# Substitutions in a nanobody directed at a YopX domain protein

The surface covered by the binder combined a short stretch of helix, several strands and their adjoining loops, and presented acidic, basic and hydrophobic side chains. It belonged to a YopX protein domain-containing protein from Bacteroidota, and the binder was a 126-residue nanobody. However plausible, all structures and binding effects described here were computed rather than measured.

Target sequence: MSIDLTGKRVLRLTLSKKPFEVMVTGEKDFEHRKKGKWIESRLFDKKGNKRDYDLVLFFNGYGNDKPYFIVEYKGFEVYDKCVSLMSFYNGLTVDARIGDYIIQLGKILEIGNYDNRKHTSL

Starting nanobody: EVQLLESGGGEVQPGGSLRLSCAASGFTISDYIMSWYRQAPGKQREWVSTITEADVTVYAESVKGRFTISRDNAKNTLYLQMSSLRAEDTAVYYCAAKKIPPKKTSSDLGYSLRYWGQGTLVTVKP

Predicted complex (target, then binder):
């Protein structure tokens, strides 16, 4: 990780393979999360105020040396439209429902442990 | 008016090389996420490679180590250097440009403004 995170407010999230694939390219520029205690503890403080962040750090899975990317945080919205399905080129579908959280993303600043230029791949 | 004009396609033998170009006009490519896609006859369009505004590059698994995306901001041109070409790489190749809006509402969810070129044909003879 080459970017300096010192003093930055960082939201740390984990993605499965399909969301990671379309988000690391910028094709999907948001993250959808259903209502739940874990995500709400990350989006709201104990007084119910929205937390603010500078960056989002996404990992593909858990453990060491995972693929990751760092992206600008642009806030979140509570979804208020009836949109039943969104589809992406890798077969990912997103079914956003009223009351779900939509985390808004900006520029992708860094991708790491996602080396796709190696010639030794057989 | 925004335009993307691909060139450099043609016929090549297996193992050969081609360099595709995508000349952009009406916008500054350094402000955009630039991508290559391809579509083989009878198949769905597939993503090939992307270069971000921060010059971060990423590739589809099928082309890693063989293709290189780059851009020349002074010429406002995107490139795809293709090497070790295979019959499976035969397709029409499309240049695409995307800009993330500075602000989005819930109703814009999933929508991406994207410009497409008309494509350039690459044929790798069997």
């Amino acid at each position: 990780m080459s970017i300096d995170l010192t003093g930055k407010r960082v939201l740390r999230l984990t993605l499965s393979k399909k969301p990671f694939e379309v988000m690391v390219t910028g094709e999907k520029d948001f993250e959808h999360r259903k209502k739940g205690k874990w995500i709400e503890s990350r989006l709201f403080d104990k007084k119910g105020n929205k937390r603010d962040y500078d960056l989002v750090l996404f990992f593909n899975g858990y453990g060491n040396d995972k693929p990751y990317f760092i992206v600008e945080y642009k806030g979140f919205e509570v979804y208020d439209k009836c949109v039943s399905l969104m589809s992406f080129y890798n077969g990912l579908t997103v079914d956003a429902r009223i009351g779900d959280y939509i985390i808004q993303l900006g520029k992708i600043l860094e991708i790491g442990n996602y080396d796709n230029r190696k010639h030794t791949s057989l | 008016e925004v335009q993307l004009l691909e060139s450099g396609g043609g016929e090549v033998q297996p193992g050969g090389s081609l360099r595709l170009s995508c000349a952009a006009s009406g916008f500054t490519i350094s402000d955009y996420i630039m991508s290559w896609y391809r579509q083989a006859p009878g198949k769905q369009r597939e993503w090939v490679s992307t270069i971000t505004e921060a010059d971060v590059t990423v590739y589809a698994e099928s082309v890693k180590g063989r293709f290189t995306i780059s851009r020349d901001n002074a010429k406002n041109t995107l490139y795809l250097q293709m090497s070790s070409l295979r019959a499976e790489d035969t397709a029409v190749y499309y240049c695409a440009a995307k800009k993330i809006p500075p602000k989005k509402t819930s109703s814009d969810l999933g929508y991406s403004l994207r410009y497409w070129g008309q494509g350039t044909l690459v044929t790798v003879k069997p």

Numbering ran sequentially along each chain, not by an antibody scheme. Every substitution was made in the template, meaning the best binder up to that point.

## 1. p.Lys104Arg

Binder Lys104, in CDR3, formed a salt bridge with target Asp29. As a result of p.Lys104Arg, predicted affinity was gained, and the mutant became the template. Arginine kept the bridge and added a backbone hydrogen bond to target Gln104, which may have anchored the loop better.

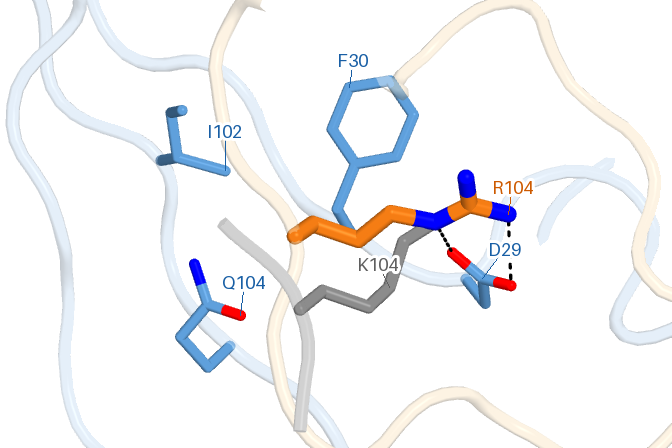
Substitution p.Lys104Arg, with the old side chain gray, the new one orange, and target Asp29, Phe30, Ile102 and Gln104 blue. The close-ups each come from a single predicted structure, whose polar contacts are dashed; the description keeps to bonds found in a majority of the models.

## 2. p.Thr52Val

Binder Thr52, in CDR2, rested against target Ile108. With p.Thr52Val in place, the binder was predicted to fall far short of the template. No reliable complex emerged. Since valine resembles threonine in shape, the hydroxyl may have mattered, although the contacts did not show how.

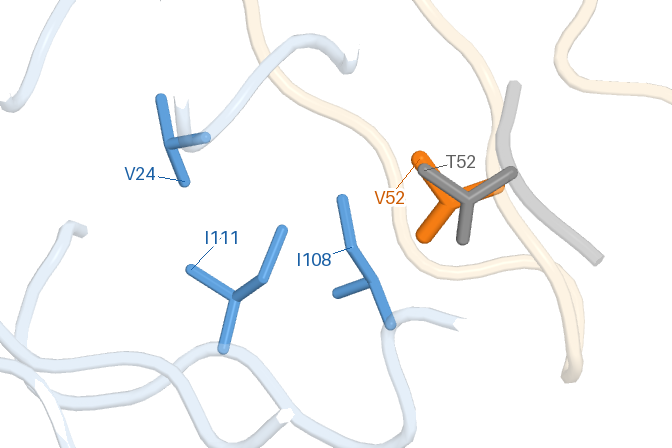
Substitution p.Thr52Val beside target Val24, Ile108 and Ile111.

## 3. p.Thr57Trp and p.Lys98Tyr

Binder Thr57 (CDR2) had no stable partner, whereas Lys98 (CDR3) paired with target Asp29 and hydrogen-bonded to the target backbone at Gly26 and Glu27. For modelled binding, the two substitutions were highly detrimental. The mutant could not be placed with confidence, perhaps owing to the lost charge, the added bulk or both.

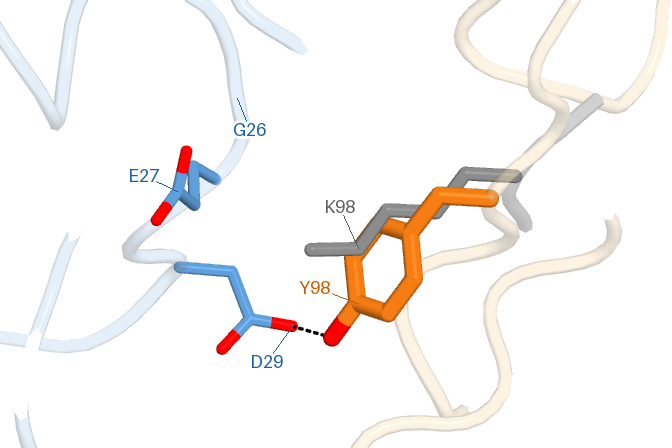
Substitution p.Lys98Tyr beside target Gly26, Glu27 and Asp29.

## 4. p.Arg104Tyr

Binder Arg104 engaged target Asp29 and Gln104. Its replacement by tyrosine amounted to a severe downgrade in predicted binding. The binding mode became uncertain, plausibly because a neutral ring cannot sustain a salt bridge.

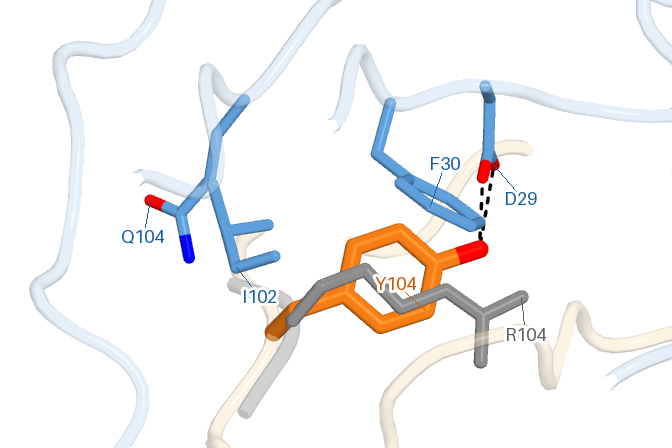
Substitution p.Arg104Tyr with target Asp29, Phe30, Ile102 and Gln104.

## 5. p.Ile33Leu and p.Val56Tyr

Binder Ile33 (CDR1) grazed target Thr25 and Gly26, while binder Val56 (CDR2) lay against target Glu110 and Ile111. Applied together, the substitutions were predicted to be beneficial, and both were carried forward.

In a shifted pose, the leucine settled onto target Thr25 and Gly26, and the tyrosine extended its packing to target Lys118. Binder Thr50 gained a hydrogen bond to the target backbone at Thr25, while binder Lys98 lost its bonds to the backbone. Fuller packing at either substituted site probably outweighed that loss.

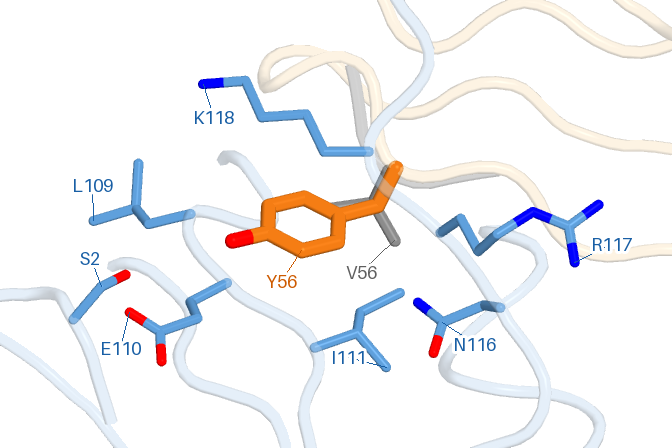
Substitution p.Val56Tyr among target residues including Glu110, Ile111 and Lys118.

## 6. p.Ala54Tyr and p.Val58Asn

In CDR2, Ala54 and Val58 contacted target Leu109 and Tyr114, respectively. The double substitution was, by prediction, a heavy loss for binding. No dependable pose was obtained, so crowding by tyrosine and a polar amide at a nonpolar contact remained only possible causes.

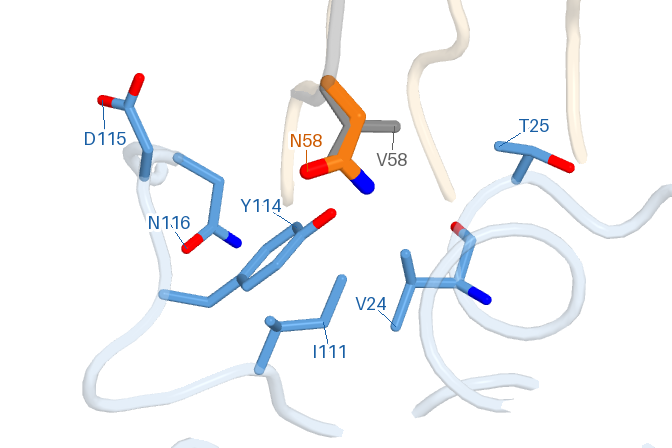
Substitution p.Val58Asn, laid onto the earlier pose, near target Val24, Tyr114 and Asn116.

## 7. p.Tyr56Asn

Binder Tyr56 lay across target Glu110, Ile111 and Lys118. As a result of p.Tyr56Asn, predicted affinity fell. Asparagine hydrogen-bonded to the backbone of target Leu109 but no longer reached target Lys118, suggesting that the ring's broad surface was worth more than the new bond.

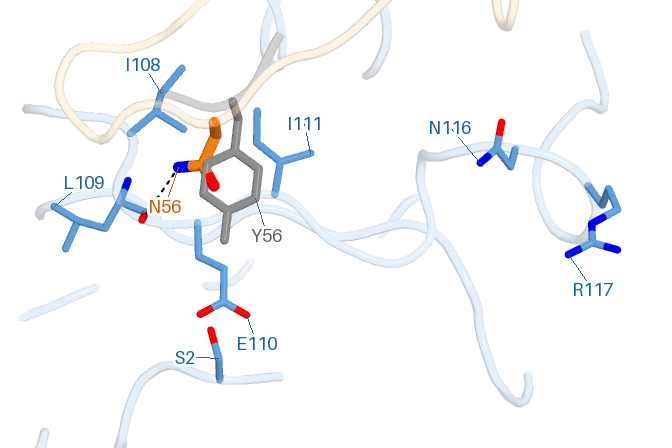
Substitution p.Tyr56Asn near target Leu109, Glu110 and Ile111.

## 8. p.Arg104Tyr

This substitution recurred in the template containing Leu33 and Tyr56, where Arg104 still paired with target Asp29. With tyrosine in place, the modelled binder underperformed the template. The ring lay against target Lys74 and Gln104, but this packing apparently did not repay the lost salt bridge.

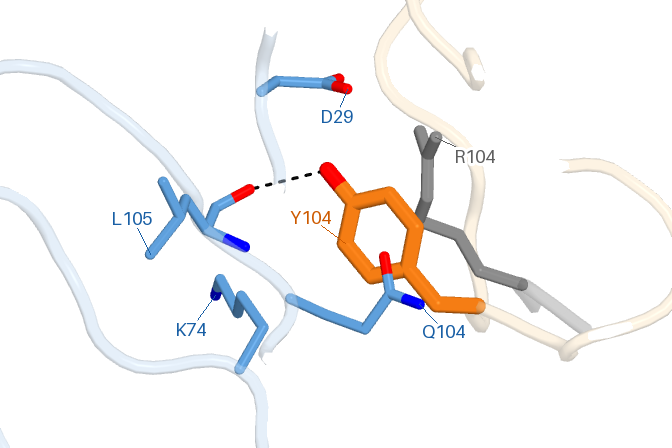
Substitution p.Arg104Tyr with target Asp29, Lys74, Gln104 and Leu105.

## 9. p.Leu33Asn and p.Ser106His

Binder Leu33 covered target Thr25 and Gly26; binder Ser106 (CDR3) touched target Tyr79 and hydrogen-bonded to target Asp80. For predicted binding, the pair was strongly detrimental.

Asparagine bonded to the backbone of target Thr25, displacing or coinciding with the loss of the bond made there by binder Thr50. Histidine lay along target Glu77 to Asp80 and formed hydrogen bonds of its own. Lost nonpolar packing at binder position 33 was a plausible cause, though neither substitution was tested alone.

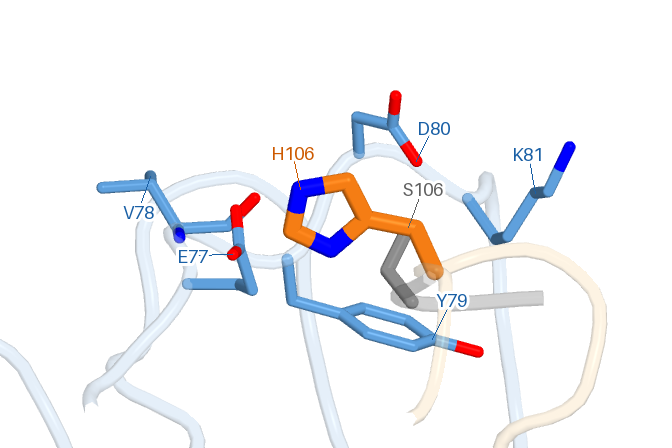
Substitution p.Ser106His alongside target Glu77 to Lys81.

## 10. p.Ile100Tyr and p.Leu109Ile

In CDR3, Ile100 lacked a steady contact, and Leu109 occupied a hydrophobic patch of target Phe30, Tyr79, Met86 and Ile102. The pair represented an upgrade to computed binding and entered the template.

Tyrosine only brushed target Lys107, and isoleucine retained the patch except for Met86, which binder Tyr111 took over. New hydrogen bonds joined binder Tyr111 to the backbone of target Ser87, and binder Tyr37 to target Glu27. The benefit may therefore have been partly indirect.

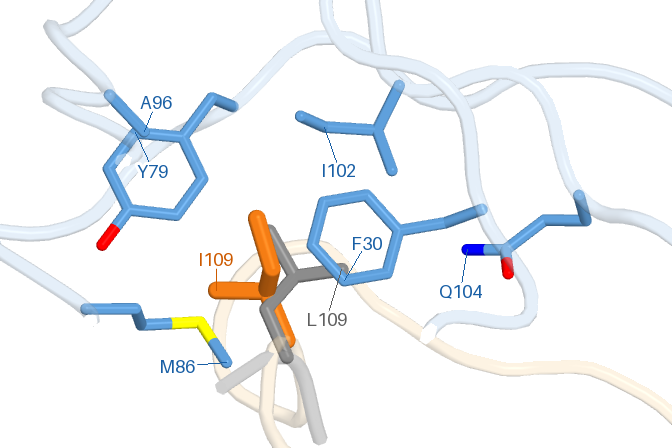
Substitution p.Leu109Ile facing target Phe30, Tyr79, Met86 and Ile102.

## 11. p.Tyr100Arg

Binder Tyr100 made glancing contact with target Lys107. Applied to this template, p.Tyr100Arg was predicted to be very detrimental. Arginine brought a positive charge close to the lysine, and repulsion may explain why binder Trp47 and Thr50 also lost their packing against target Tyr89 and Thr25.

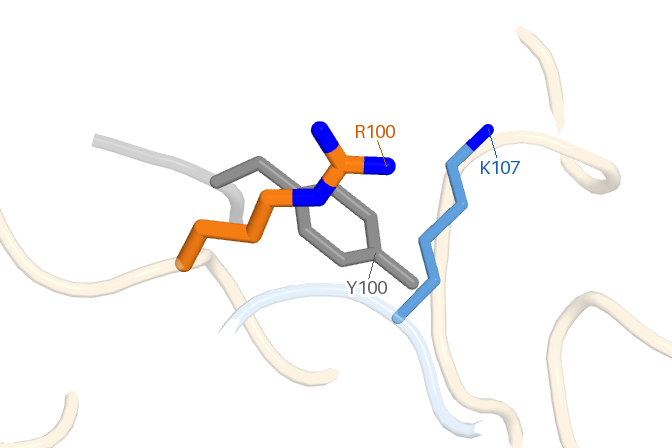
Substitution p.Tyr100Arg next to target Lys107.

## 12. p.Glu53Gln

Binder Glu53 (CDR2) lay against target Lys107 and hydrogen-bonded to the backbone of target Ile108. In the model, p.Glu53Gln was a major loss for binding. Glutamine kept the lysine contact but not the bond, and binder Thr50 disengaged from target Thr25. As the two side chains are similar in size, the negative charge probably mattered.

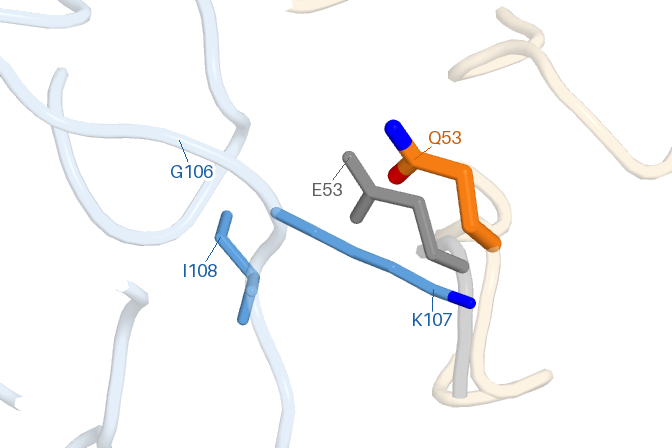
Substitution p.Glu53Gln with target Gly106, Lys107 and Ile108.

## 13. p.Arg114Phe

Binder Arg114 (CDR3) only skimmed target Thr25, Gly26 and Glu27. As a result of p.Arg114Phe, predicted affinity rose, and the substitution was retained. Phenylalanine packed against target Glu27, and binder Ser106 gained contact with target Lys81. The arginine's original salt bridge to Glu27 had already lapsed, so the ring likely added packing at little cost.

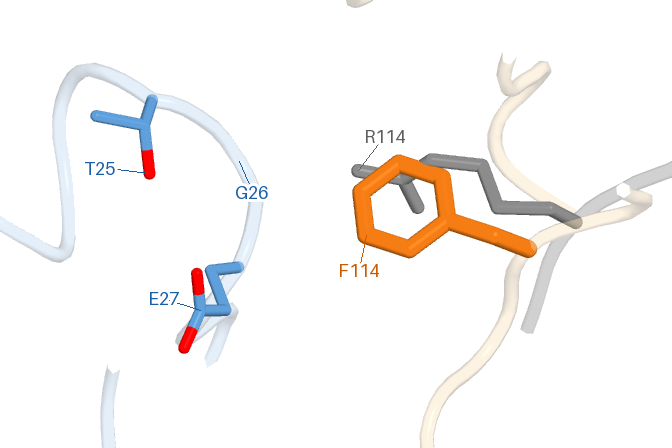
Substitution p.Arg114Phe beside target Thr25, Gly26 and Glu27.

## 14. p.Lys98Ser and p.Arg104Ala

Binder Lys98 and Arg104 both formed salt bridges with target Asp29. With serine and alanine in their place, the mutant was expected to underperform the template by a wide margin. No convincing complex was found, consistent with these charges anchoring CDR3.

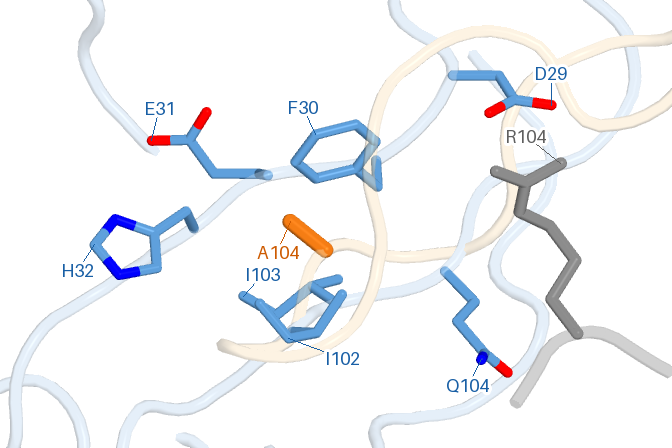
Substitution p.Arg104Ala, laid onto the earlier pose, near target Asp29, Phe30 and Gln104.

## 15. p.Tyr56Leu and p.Lys98Gln

Binder Tyr56 spanned target Glu110, Ile111 and Lys118, and binder Lys98 paired with target Asp29. For computed binding, changing both was severely detrimental. Leucine fell short of target Lys118, and glutamine traded the salt bridge for a hydrogen bond to the backbone of target Gly26. Either loss could have been responsible.

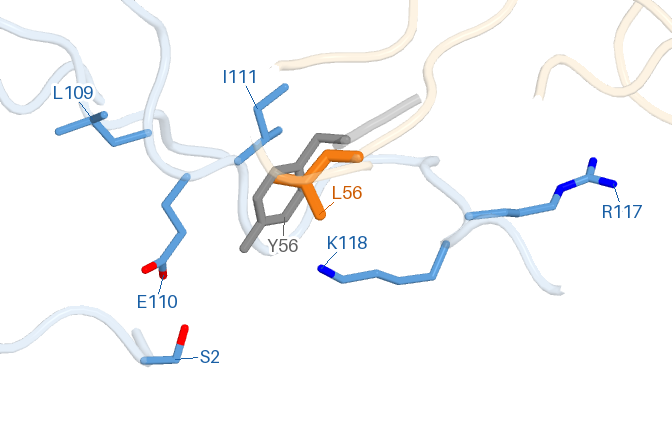
Substitution p.Tyr56Leu near target Glu110, Ile111 and Lys118.

## 16. p.Asp55Gly and p.Ser106Val

Binder Asp55 (CDR2) lightly touched target Lys118 and His119, while binder Ser106 contacted target Tyr79, Asp80 and Lys81. The pair amounted to a roughly neutral change in predicted binding and was not kept. Glycine remained peripheral. Valine met target Tyr79, Met86 and Ile102, perhaps offsetting the lost hydrogen bonds to Asp80 with hydrophobic contact.

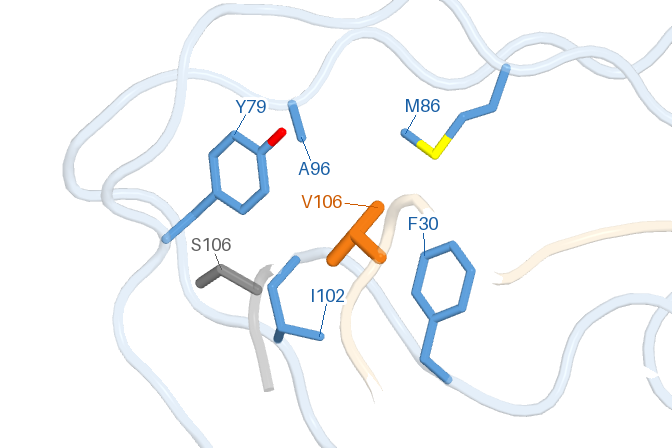
Substitution p.Ser106Val near target Tyr79, Met86 and Ile102, with the old binder laid onto the new pose.

## 17. p.Asp31Gly and p.Ser106Gly

Binder Asp31 (CDR1) just reached target Lys107, and binder Ser106 lay along target Tyr79 to Lys81. Applied together, the glycines were predicted to be about neutral, leaving the template unchanged. Gly31 stayed marginal and Gly106 made no lasting contact, suggesting that the serine's hydrogen bonds contributed little overall.

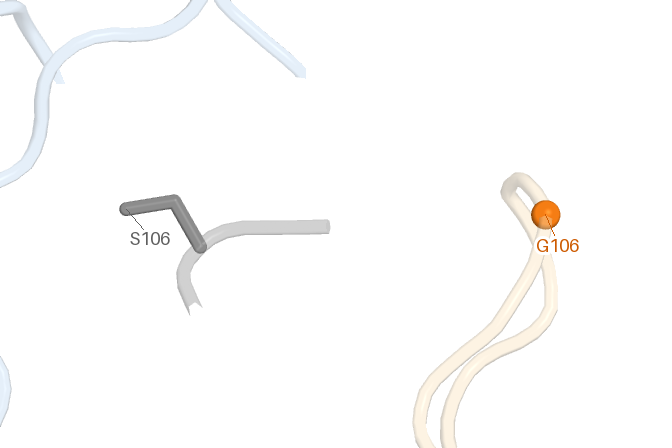
Substitution p.Ser106Gly, with the old binder laid onto the new pose and no target residue close enough to draw.

## 18. p.Ser106Arg

Binder Ser106 bonded to target Asp80 and touched its two neighbors. As modelled, p.Ser106Arg was essentially a non-event for binding and was not adopted. Arginine hydrogen-bonded to target Tyr79 and lay against target Lys81, while binder Ile109 left target Ile102. Gains and losses appeared to cancel.

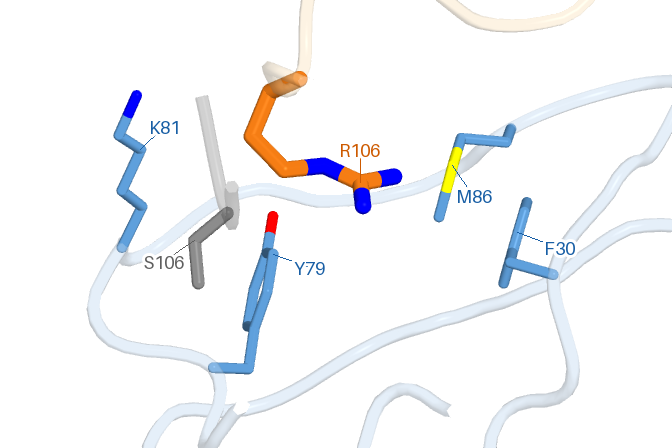
Substitution p.Ser106Arg near target Phe30, Tyr79, Lys81 and Met86, with the old binder laid onto the new pose.

## Final design and interface preferences

Mutant 13 was the best overall and was predicted to bind far better than the starting nanobody. It carried p.Ile33Leu, p.Val56Tyr, p.Ile100Tyr, p.Lys104Arg, p.Leu109Ile and p.Arg114Phe.

Final sequence: EVQLLESGGGEVQPGGSLRLSCAASGFTISDYLMSWYRQAPGKQREWVSTITEADYTVYAESVKGRFTISRDNAKNTLYLQMSSLRAEDTAVYYCAAKKYPPKRTSSDIGYSLFYWGQGTLVTVKP

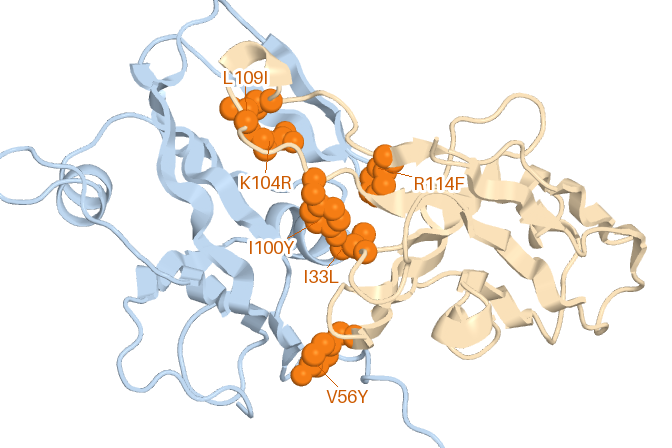
The final complex, with the target pale blue, the binder pale orange and side chains differing from the start as orange spheres.

The predictions favored matched charges at two sites: binder Lys98 and Arg104 against target Asp29, and binder Glu53 beside target Lys107. Around these they favored broad packing, with binder Leu33 over target Thr25 and Gly26, binder Tyr56 reaching target Lys118, and binder Phe114 against target Glu27. Binder Tyr100 near target Lys107 and binder Ile109 on target Phe30 and Ile102 were favored as a pair. The evidence for binder positions 33 and 98 likewise came only from double mutants.

The predictions argued against removing the binder's matched charges, placing a positive charge at position 100, shortening Tyr56 or losing the hydroxyl of Thr52. Binder position 106 accepted valine, glycine or arginine, and the peripheral positions 31 and 55 accepted glycine, with little change in predicted binding.